Substitutions in a minibinder against a DUF1543 domain protein

The target is a bacterial DUF1543 domain-containing protein.

Target sequence: MKLFMFYVGGDCGNSNVELHDVRFSIGQTPEDCFADLRKQWWGEPKSLHLDCWGAVEQADGYDLELSSTPPVGEQGKLFFVNLGGYDPALFSELHKNILIVATDAGAAKDRAKAQINHWQKPHKDKLFEVEKTVDISALMRDHGYHLVLRQAVQGKPFQFQCDYLPIGE

Starting binder sequence: QADFIDEDELERKIRNVIRRLRRKLRKNKDDSKLRARLRKRIKTLRDLLSAGFFGDPNFLQSALQQVQDIEQEFGFDEDDDDDDQ

This is the structural model for those sequences.
């Protein structure tokens, strides 16, 4: 069983612009997640498609594992943090996303904001503020699994693919 | 060869490759198979920008690999395009 992350897209009601979101699910393969993604999707059912997806095996310096047994001792939690920002030259809102290991949502927000703004060049006129924080560890418990975090010995690239894959019904 | 990836440099690289793909699309109006491939790669690169994970180290390495694969697919030279000077 693996944690999967999906960049999904589709239409919603009277929207003039295609909607996208970052969604999480659990399975042995990406295809195992499709029924759950259809349940999560709030837009037109037939319009749902995947744009990018992959198994999340490491985040924020921690290796990730799903277990039916609670971890021994106290550990951090995995958070997805969405930050919003603006560039006055752009007719849009800017978004940055990051996976953060922290003890709670407040700590995750602070670390995410600091990390995103730290990596920006000094001449950028935009600052990012936290828009949403999702407790992924809690989502995994809702699926009957504990997300176990172990400090990684070696960095590992997130293995993902991008394509247009309709999964709507 | 460093493990460090400059997020701004990667974003700039992606935008440059999108521009080169669009130029190729404009120059090849009658090859429907090539045009479909070009549009697909442009969409992939735009999705990487839109997903917004450039501050995440695990994502940056994989995004760089996908950009480089597209450059290799179409024979683009790395960062030697000075059209915007």
């Amino acid at each position: 069983m693996k944690l999967f992350m999906f960049y999904v897209g589709g239409d919603c009601g009277n929207s003039n612009v295609e909607l996208h979101d970052v969604r999480f699910s659990i399975g042995q393969t990406p295809e195992d997640c499709f029924a759950d993604l259809r349940k999560q999707w709030w837009g037109e059912p037939k319009s749902l498609h995947l744009d990018c997806w992959g198994a999340v095996e490491q985040a924020d310096g921690y290796d990730l594992e799903l277990s039916s047994t609670p971890p021994v001792g106290e550990q951090g939690k995995l958070f997805f943090v969405n930050l919003g920002g603006y560039d006055p030259a752009l007719f849009s809102e800017l978004h940055k996303n990051i996976l953060i290991v922290a003890t709670d949502a407040g700590a995750a927000k602070d670390r995410a904001k600091a990390q995103i703004n730290h990596w920006q060049k000094p001449h950028k006129d935009k600052l990012f503020e936290v828009e949403k924080t999702v407790d992924i560890s809690a989502l995994m418990r809702d699926h009957g699994y504990h997300l176990v975090l172990r400090q990684a010995v070696q960095g590992k690239p997130f293995q993902f693919q991008c394509d247009y894959l309709p999964i709507g019904e | 060869q460093a493990d460090f990836i400059d997020e701004d440099e990667l974003e700039r690289k992606i935008r440059n490759v999108i521009r080169r793909l669009r130029r190729k699309l404009r120059k090849n109006k009658d090859d429907s198979k090539l045009r479909a491939r070009l549009r697909k790669r442009i969409k992939t690169l735009r999705d990487l920008l839109s997903a917004g994970f450039f501050g995440d180290p695990n994502f940056l390495q994989s995004a760089l690999q996908q950009v480089q694969d597209i450059e290799q697919e179409f024979g683009f030279d790395e960062d030697d395009d000075d059209d915007d000077q």

All structures and changes in binding described here are computed predictions, not measurements.

1. Q: Is the binder mutant G52N worth synthesizing if the goal is tighter binding? A: Probably not, as predicted binding looks unchanged. G52, in the loop after the binder's second helix, makes a backbone-to-backbone hydrogen bond with target N97. Asparagine keeps that bond and also rests against target K96, to no evident benefit. The starting design remains the incumbent, the best design so far.

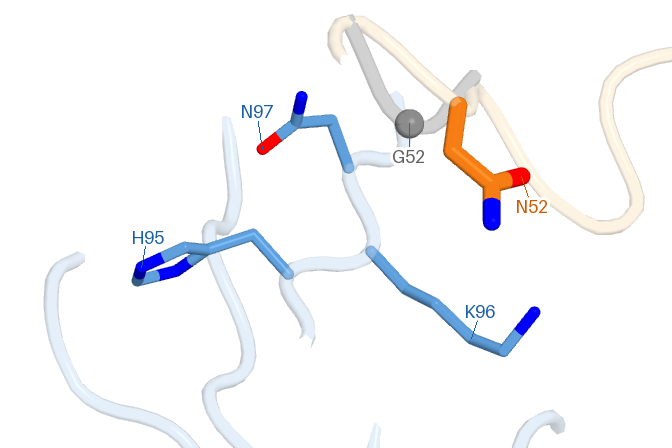
G52N beside target H95, K96 and N97, with the old side chain gray, the new one orange and target residues blue. Dashes in these pictures mark polar contacts in a single prediction; the text goes by what most predictions agree on, which may be fewer bonds.

2. Q: Does F4D weaken or strengthen predicted binding? A: It weakens it greatly. F4, in the binder's N-terminal loop, has no lasting contact with the target, yet with aspartate there the mutant cannot be placed reliably on the target. The contacts do not explain this loss, and F4 stays.

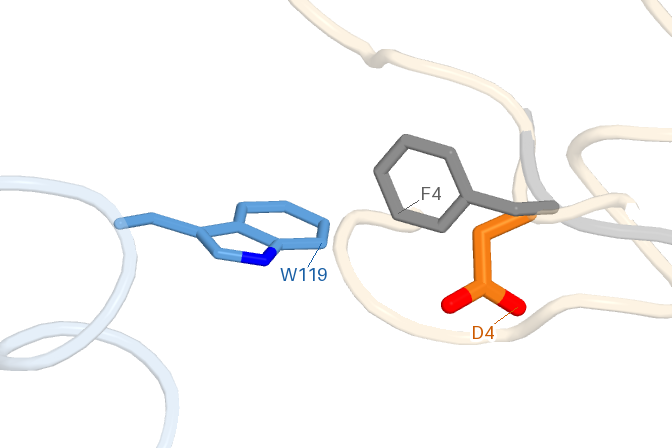
F4D, shown with target W119.

3. Q: Is F53W+F59Y predicted to improve on the incumbent? A: No, it is a large step backward. Binder loop residue F53 nestles among target M5, V22, F80, N97 and I98, while F59, in the third helix, lies against target F158 and F160. The mutant has no dependable binding pose. A larger ring or an added hydroxyl may fit these mostly nonpolar surfaces poorly, but either substitution could be responsible, and neither is kept.

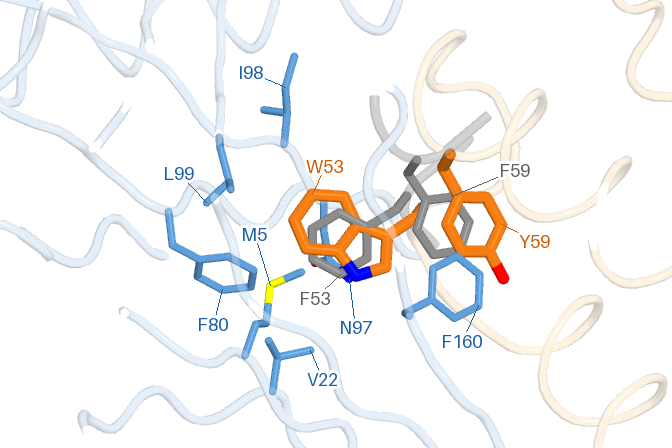
F53W+F59Y among target M5, V22, F80, N97, I98, L99 and F160.

4. Q: Would L48I+G52N be worth making for tighter binding? A: Likely yes, since it is predicted to bind better. In the binder's second helix, I48 packs against target F160 as leucine did. N52 keeps the backbone bond to target N97, touches K96 and hydrogen-bonds to the H95 backbone. Binder K43 and S50 gain hydrogen bonds to the target's D163 backbone and Y7, respectively, and binder S62 replaces N58 in packing on target F158. G52N alone made no difference, so the gain appears to need L48I, by itself or in combination. This mutant becomes the incumbent.

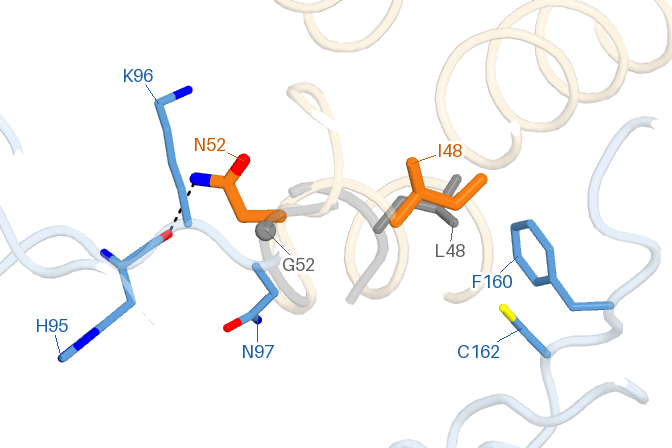
L48I+G52N with target H95, K96, N97, F160 and C162.

5. Q: Does D47F+D56V strengthen or weaken binding in the model? A: It weakens it sharply. D47, in the binder's second helix, sits close to the like charge of target D51. Phenylalanine removes that pairing and packs against target Y7, C52, F160 and C162. In the binder's loop, V56 still touches target I98 but lacks the hydrogen bond D56 made to the L99 backbone. Binder K43 and S50 also lose their recently gained hydrogen bonds, although P57 and F59 pick up packing. The lost polar contacts may outweigh the added nonpolar ones. Both aspartates stay.

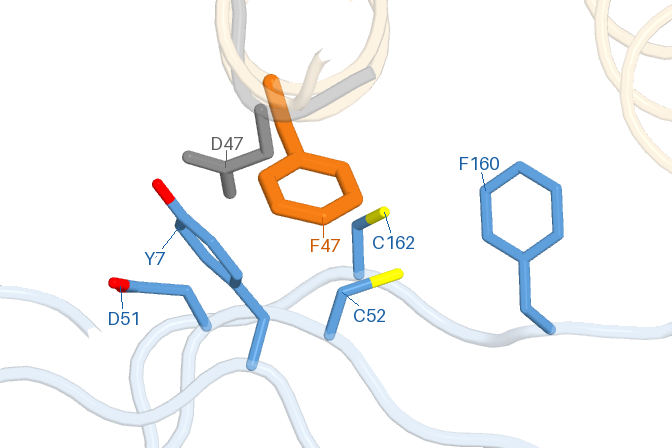
D47F near target Y7, D51, C52, F160 and C162.

6. Q: Is F54L expected to be an improvement on the incumbent? A: Yes, a large one. Neither phenylalanine nor leucine at this binder loop position holds a steady contact with the target. Nearby, binder F59 gains packing against target F158, while N52 gives up its H95 hydrogen bond and K96 contact, and G55 loses a backbone hydrogen bond to target Q115. The contacts do not account for so large a gain, though a smaller side chain may let the loop settle differently. F54L joins L48I+G52N in the incumbent.

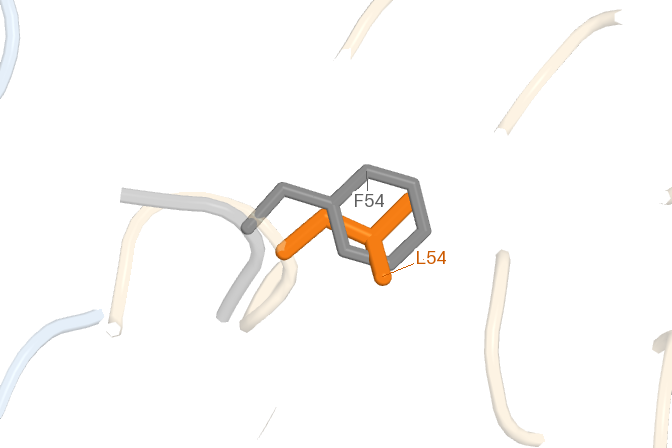
F54L, with no target residue close enough to be drawn.

7. Q: Does F53Q merit synthesis as a route to tighter binding? A: No, it is predicted to bind far worse. In the incumbent, binder F53 is surrounded by target M5, V22, F80, N97, I98 and L99. With glutamine, no convincing complex emerges. As the only substitution, it shows how much this position matters, probably because a flexible polar amide cannot replace a flat ring in a largely hydrophobic pocket. F53 stays.

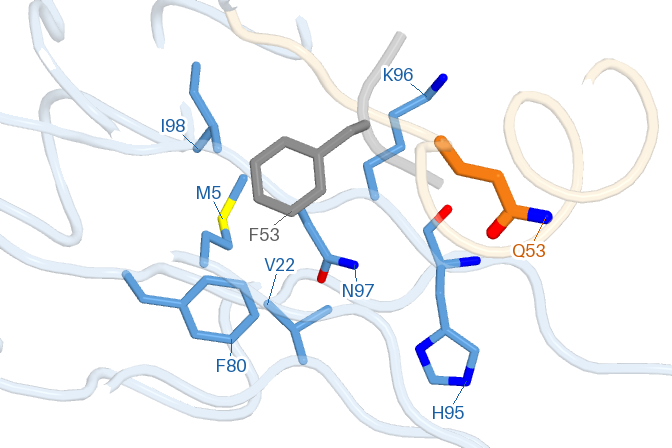
F53Q, laid onto the earlier design's pose, with target M5, V22, F80, H95, K96, N97 and I98.

8. Q: Is K43W+I48R predicted to weaken or strengthen binding? A: To weaken it severely. On the binder's second helix, K43 forms a salt bridge with target D51 and leans on Y164, and I48 packs against target F160. The mutant finds no reliable pose. Tryptophan cannot form the salt bridge, and arginine brings charge to a nonpolar contact, so either could plausibly do the damage. Neither is carried forward.

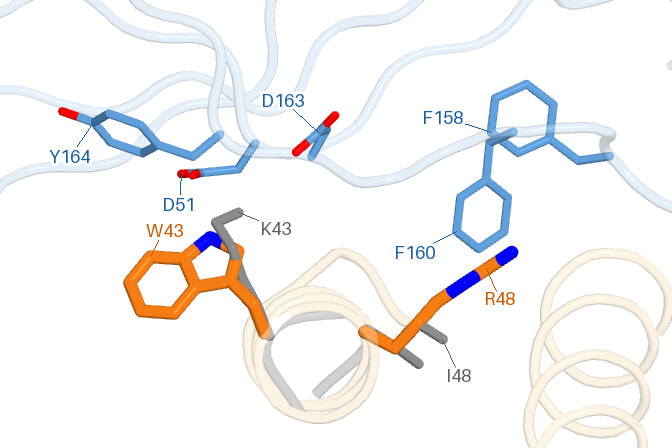
K43W+I48R, laid onto the earlier design's pose, with target D51, F158, F160, D163 and Y164.

9. Q: Does D8L+F53Y come out ahead of the incumbent in the predictions? A: No, it falls far behind. D8, in the binder's first helix, has no consistent target contact at this stage, whereas F53 occupies the pocket around target M5, V22 and F80. The mutant's placement is uncertain. Burying tyrosine's hydroxyl could be costly, which would fit the results with tryptophan and glutamine, but D8L cannot be ruled out. The incumbent stands.

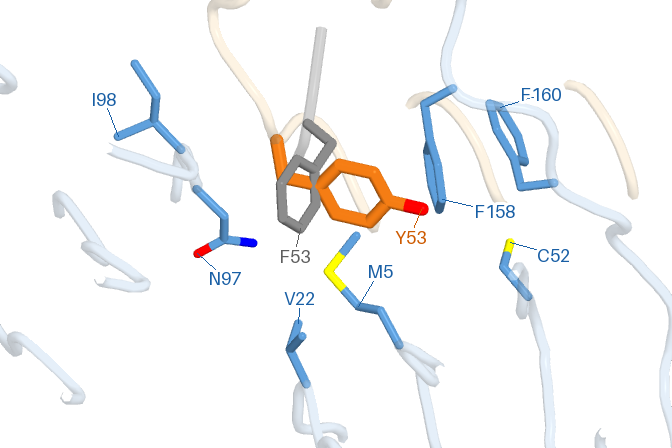
F53Y with target M5, V22, C52, N97, I98, F158 and F160.

10. Q: If tighter binding is the goal, is N52P+F59R worth making? A: No, its predicted binding is much worse. Binder N52 now rests on target H95 and pairs its backbone with N97, and binder F59 packs against target F158 and F160. No trustworthy pose remains for the mutant. Proline restricts the backbone and has no amide hydrogen to donate, while arginine puts a charge beside two aromatic rings. Their effects cannot be separated, and both are dropped.

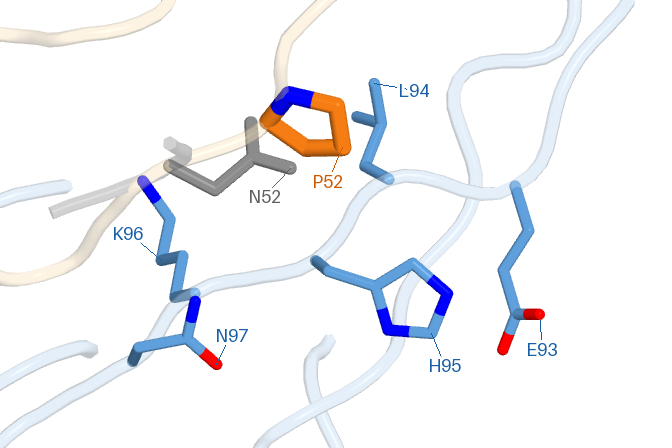
N52P beside target E93, L94, H95, K96 and N97.

11. Q: Does N58E+F59M weaken or strengthen the modelled binding? A: It weakens it markedly. Early in the binder's third helix, N58 hydrogen-bonds to target Q58 and the K156 backbone, and pairs its own backbone with target F158. Its neighbor F59 packs against target F158 and F160. The mutant does not dock with any certainty. Glutamate's side chain cannot donate hydrogen bonds as asparagine's can, and methionine lacks a ring, so either may be at fault. The incumbent is unchanged.

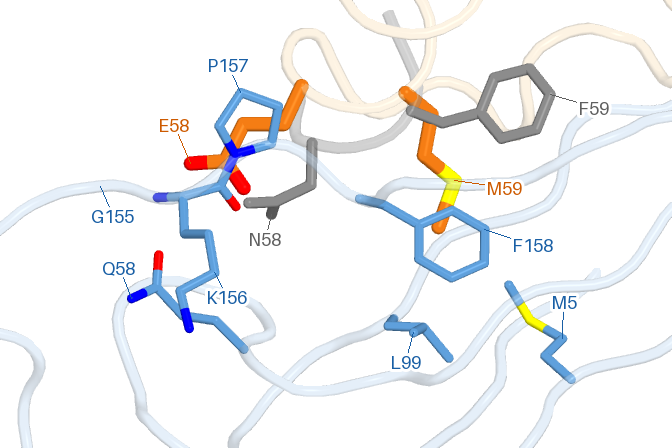
N58E+F59M with target M5, Q58, L99, G155, K156, P157 and F158.

12. Q: Is N52E+D56S a predicted improvement on the incumbent? A: No, it is a major setback. Both binder residues hold the loop against one target strand, N52 at H95 and N97, and D56 at I98 and the L99 backbone. The mutant yields no credible pose. Serine may be too short to stand in for aspartate, or glutamate may suit the loop poorly. N52 and D56 both stay.

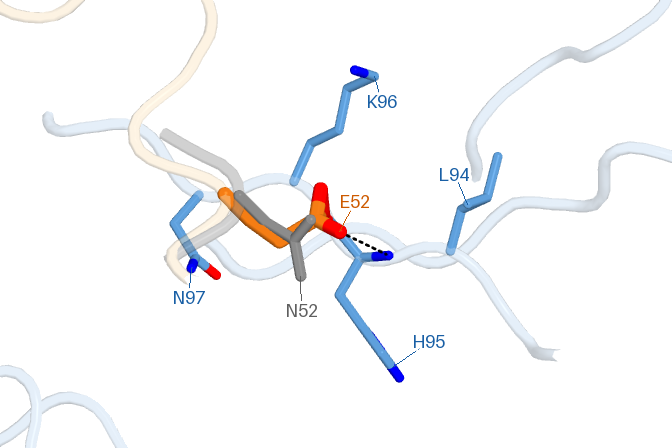
N52E beside target L94, H95, K96 and N97.

13. Q: Is Q1F+Q66L worth synthesizing for the sake of tighter binding? A: Probably not, since computed binding is about the same. At the binder's N-terminus, Q1 has no stable target contact, and phenylalanine there reaches target G155 and K156. In the third helix, Q66 packs against target F160 and hydrogen-bonds to its backbone, and leucine does neither. A gain and a loss may cancel, or both may matter little. The incumbent is retained.

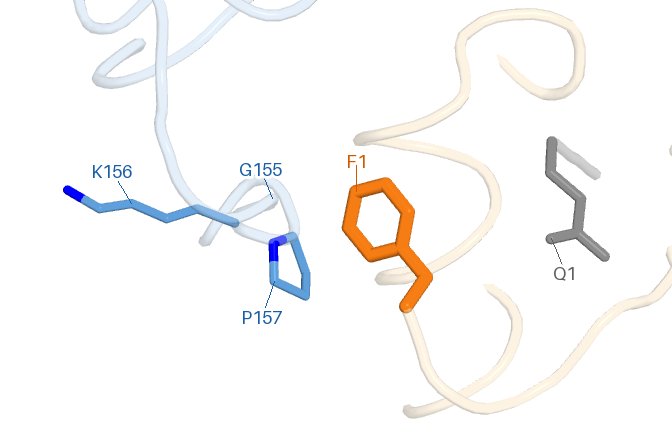
Q1F with target G155, K156 and P157, the old binder laid onto the new pose.

14. Q: Is I48W+Q66N expected to strengthen or weaken binding? A: To weaken it greatly. Binder I48 and Q66 both touch target F160, with Q66 also bonding to its backbone, and the mutant has no well-defined pose. The previous mutant lost the Q66 contacts without overall harm, so crowding by tryptophan at position 48 is the likelier cause, though it is not tested alone. Neither substitution is kept.

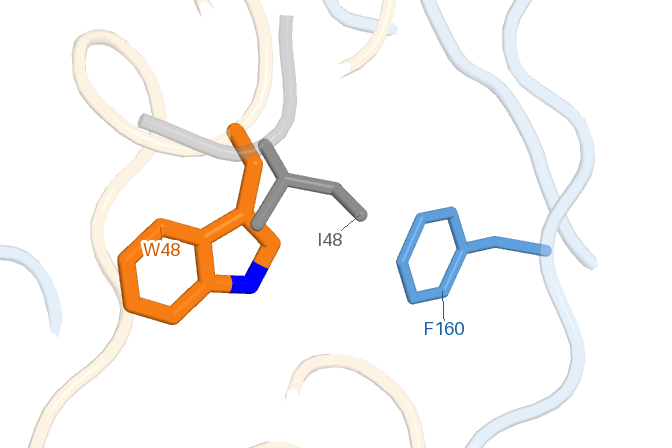
I48W beside target F160.

15. Q: Is A2L+S62G predicted to do better than the incumbent? A: Yes, it is an improvement. A2, in the binder's N-terminal loop, makes no regular target contact, whereas leucine packs against target G155 and K156. In the third helix, S62 hydrogen-bonds to the target's F158 backbone and packs on F160, while glycine only grazes P157, F158 and F160. Binder Q65 now rests on target P157 and hydrogen-bonds to Q159. Removing the serine side chain may let the helix sit closer, but neither substitution can take sole credit. Both enter the incumbent.

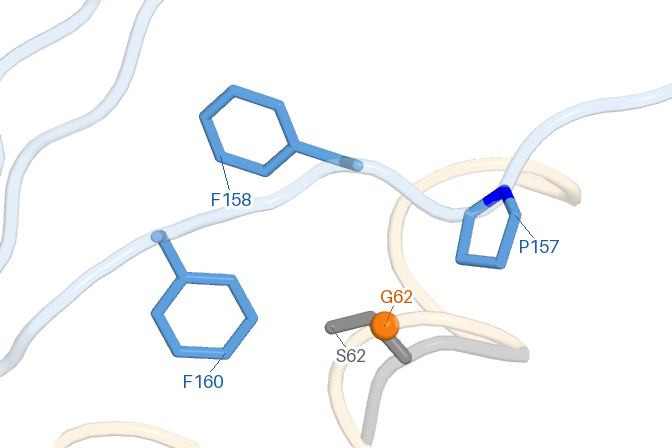
S62G with target P157, F158 and F160.

16. Q: Would N52L be worth synthesizing to get tighter binding? A: No, it is expected to bind much worse. Leucine loses both the packing on target H95 and the backbone bond to N97. Farther off, binder K40 and K43 lose their salt bridges to target D163 and D51, respectively, and K43 leaves Y164. New packing by binder F4, D47 and F53 does not compensate. Glycine and asparagine readily adopt turn conformations that most residues resist, which could explain why they are tolerated here while mutants carrying leucine, glutamate or proline fare badly. N52 stays.

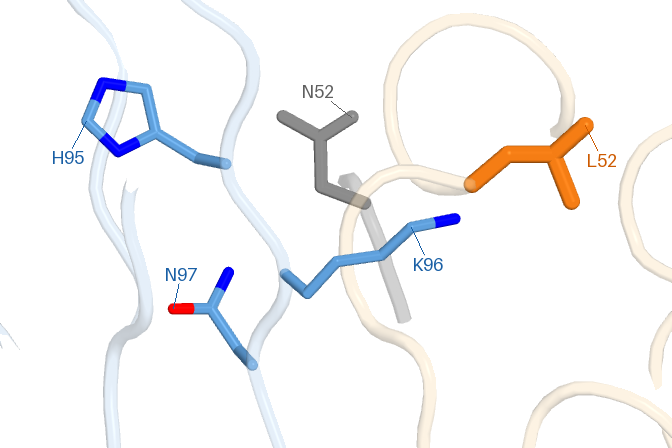
N52L beside target H95, K96 and N97.

The best design overall is mutant 15, which differs from the start by A2L+L48I+G52N+F54L+S62G. It is predicted to bind far better than the starting design, with a confidently modelled interface.

Final binder sequence: QLDFIDEDELERKIRNVIRRLRRKLRKNKDDSKLRARLRKRIKTLRDILSANFLGDPNFLQGALQQVQDIEQEFGFDEDDDDDDQ

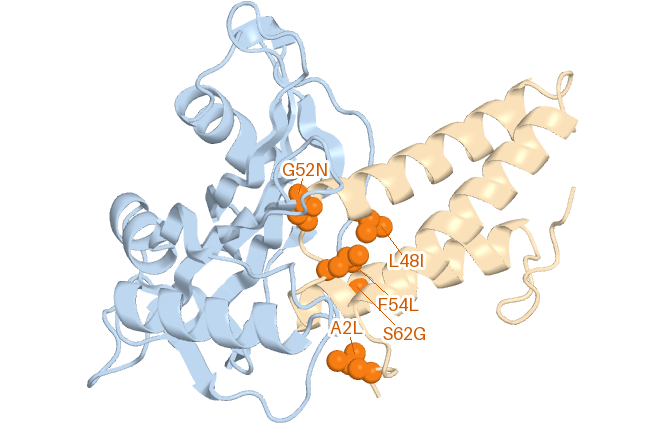
The whole final complex, with the target pale blue, the binder pale orange and the side chains that differ from the start as orange spheres.

What the predictions favor against this target is, first, a loop lying along its H95 to L99 strand. Binder position 53 calls for phenylalanine in the pocket around target M5, V22 and F80. Position 52 suits asparagine or glycine, with its backbone bonded to target N97, and aspartate at 56 holds the target's L99 backbone. At 54, leucine is strongly preferred to phenylalanine despite making no steady contact.

The target's stretch from G155 to Y164 carries much of the remaining interface. The favored binder presents a medium-sized aliphatic residue at 48 and phenylalanine at 59 to target F160, and asparagine at 58 for hydrogen bonds. Binder K40 and K43 complement target D163 and D51. Leucine at 2 and glycine at 62 help as a pair.

The predictions argue against glutamine at binder position 53, leucine at 52 and aspartate at 4. With less certainty, because the evidence comes from paired substitutions, they also discourage larger rings at 53, bulk or charge at 48, replacing F59, and trading the polar residues at 43, 47 and 56 for hydrophobic ones.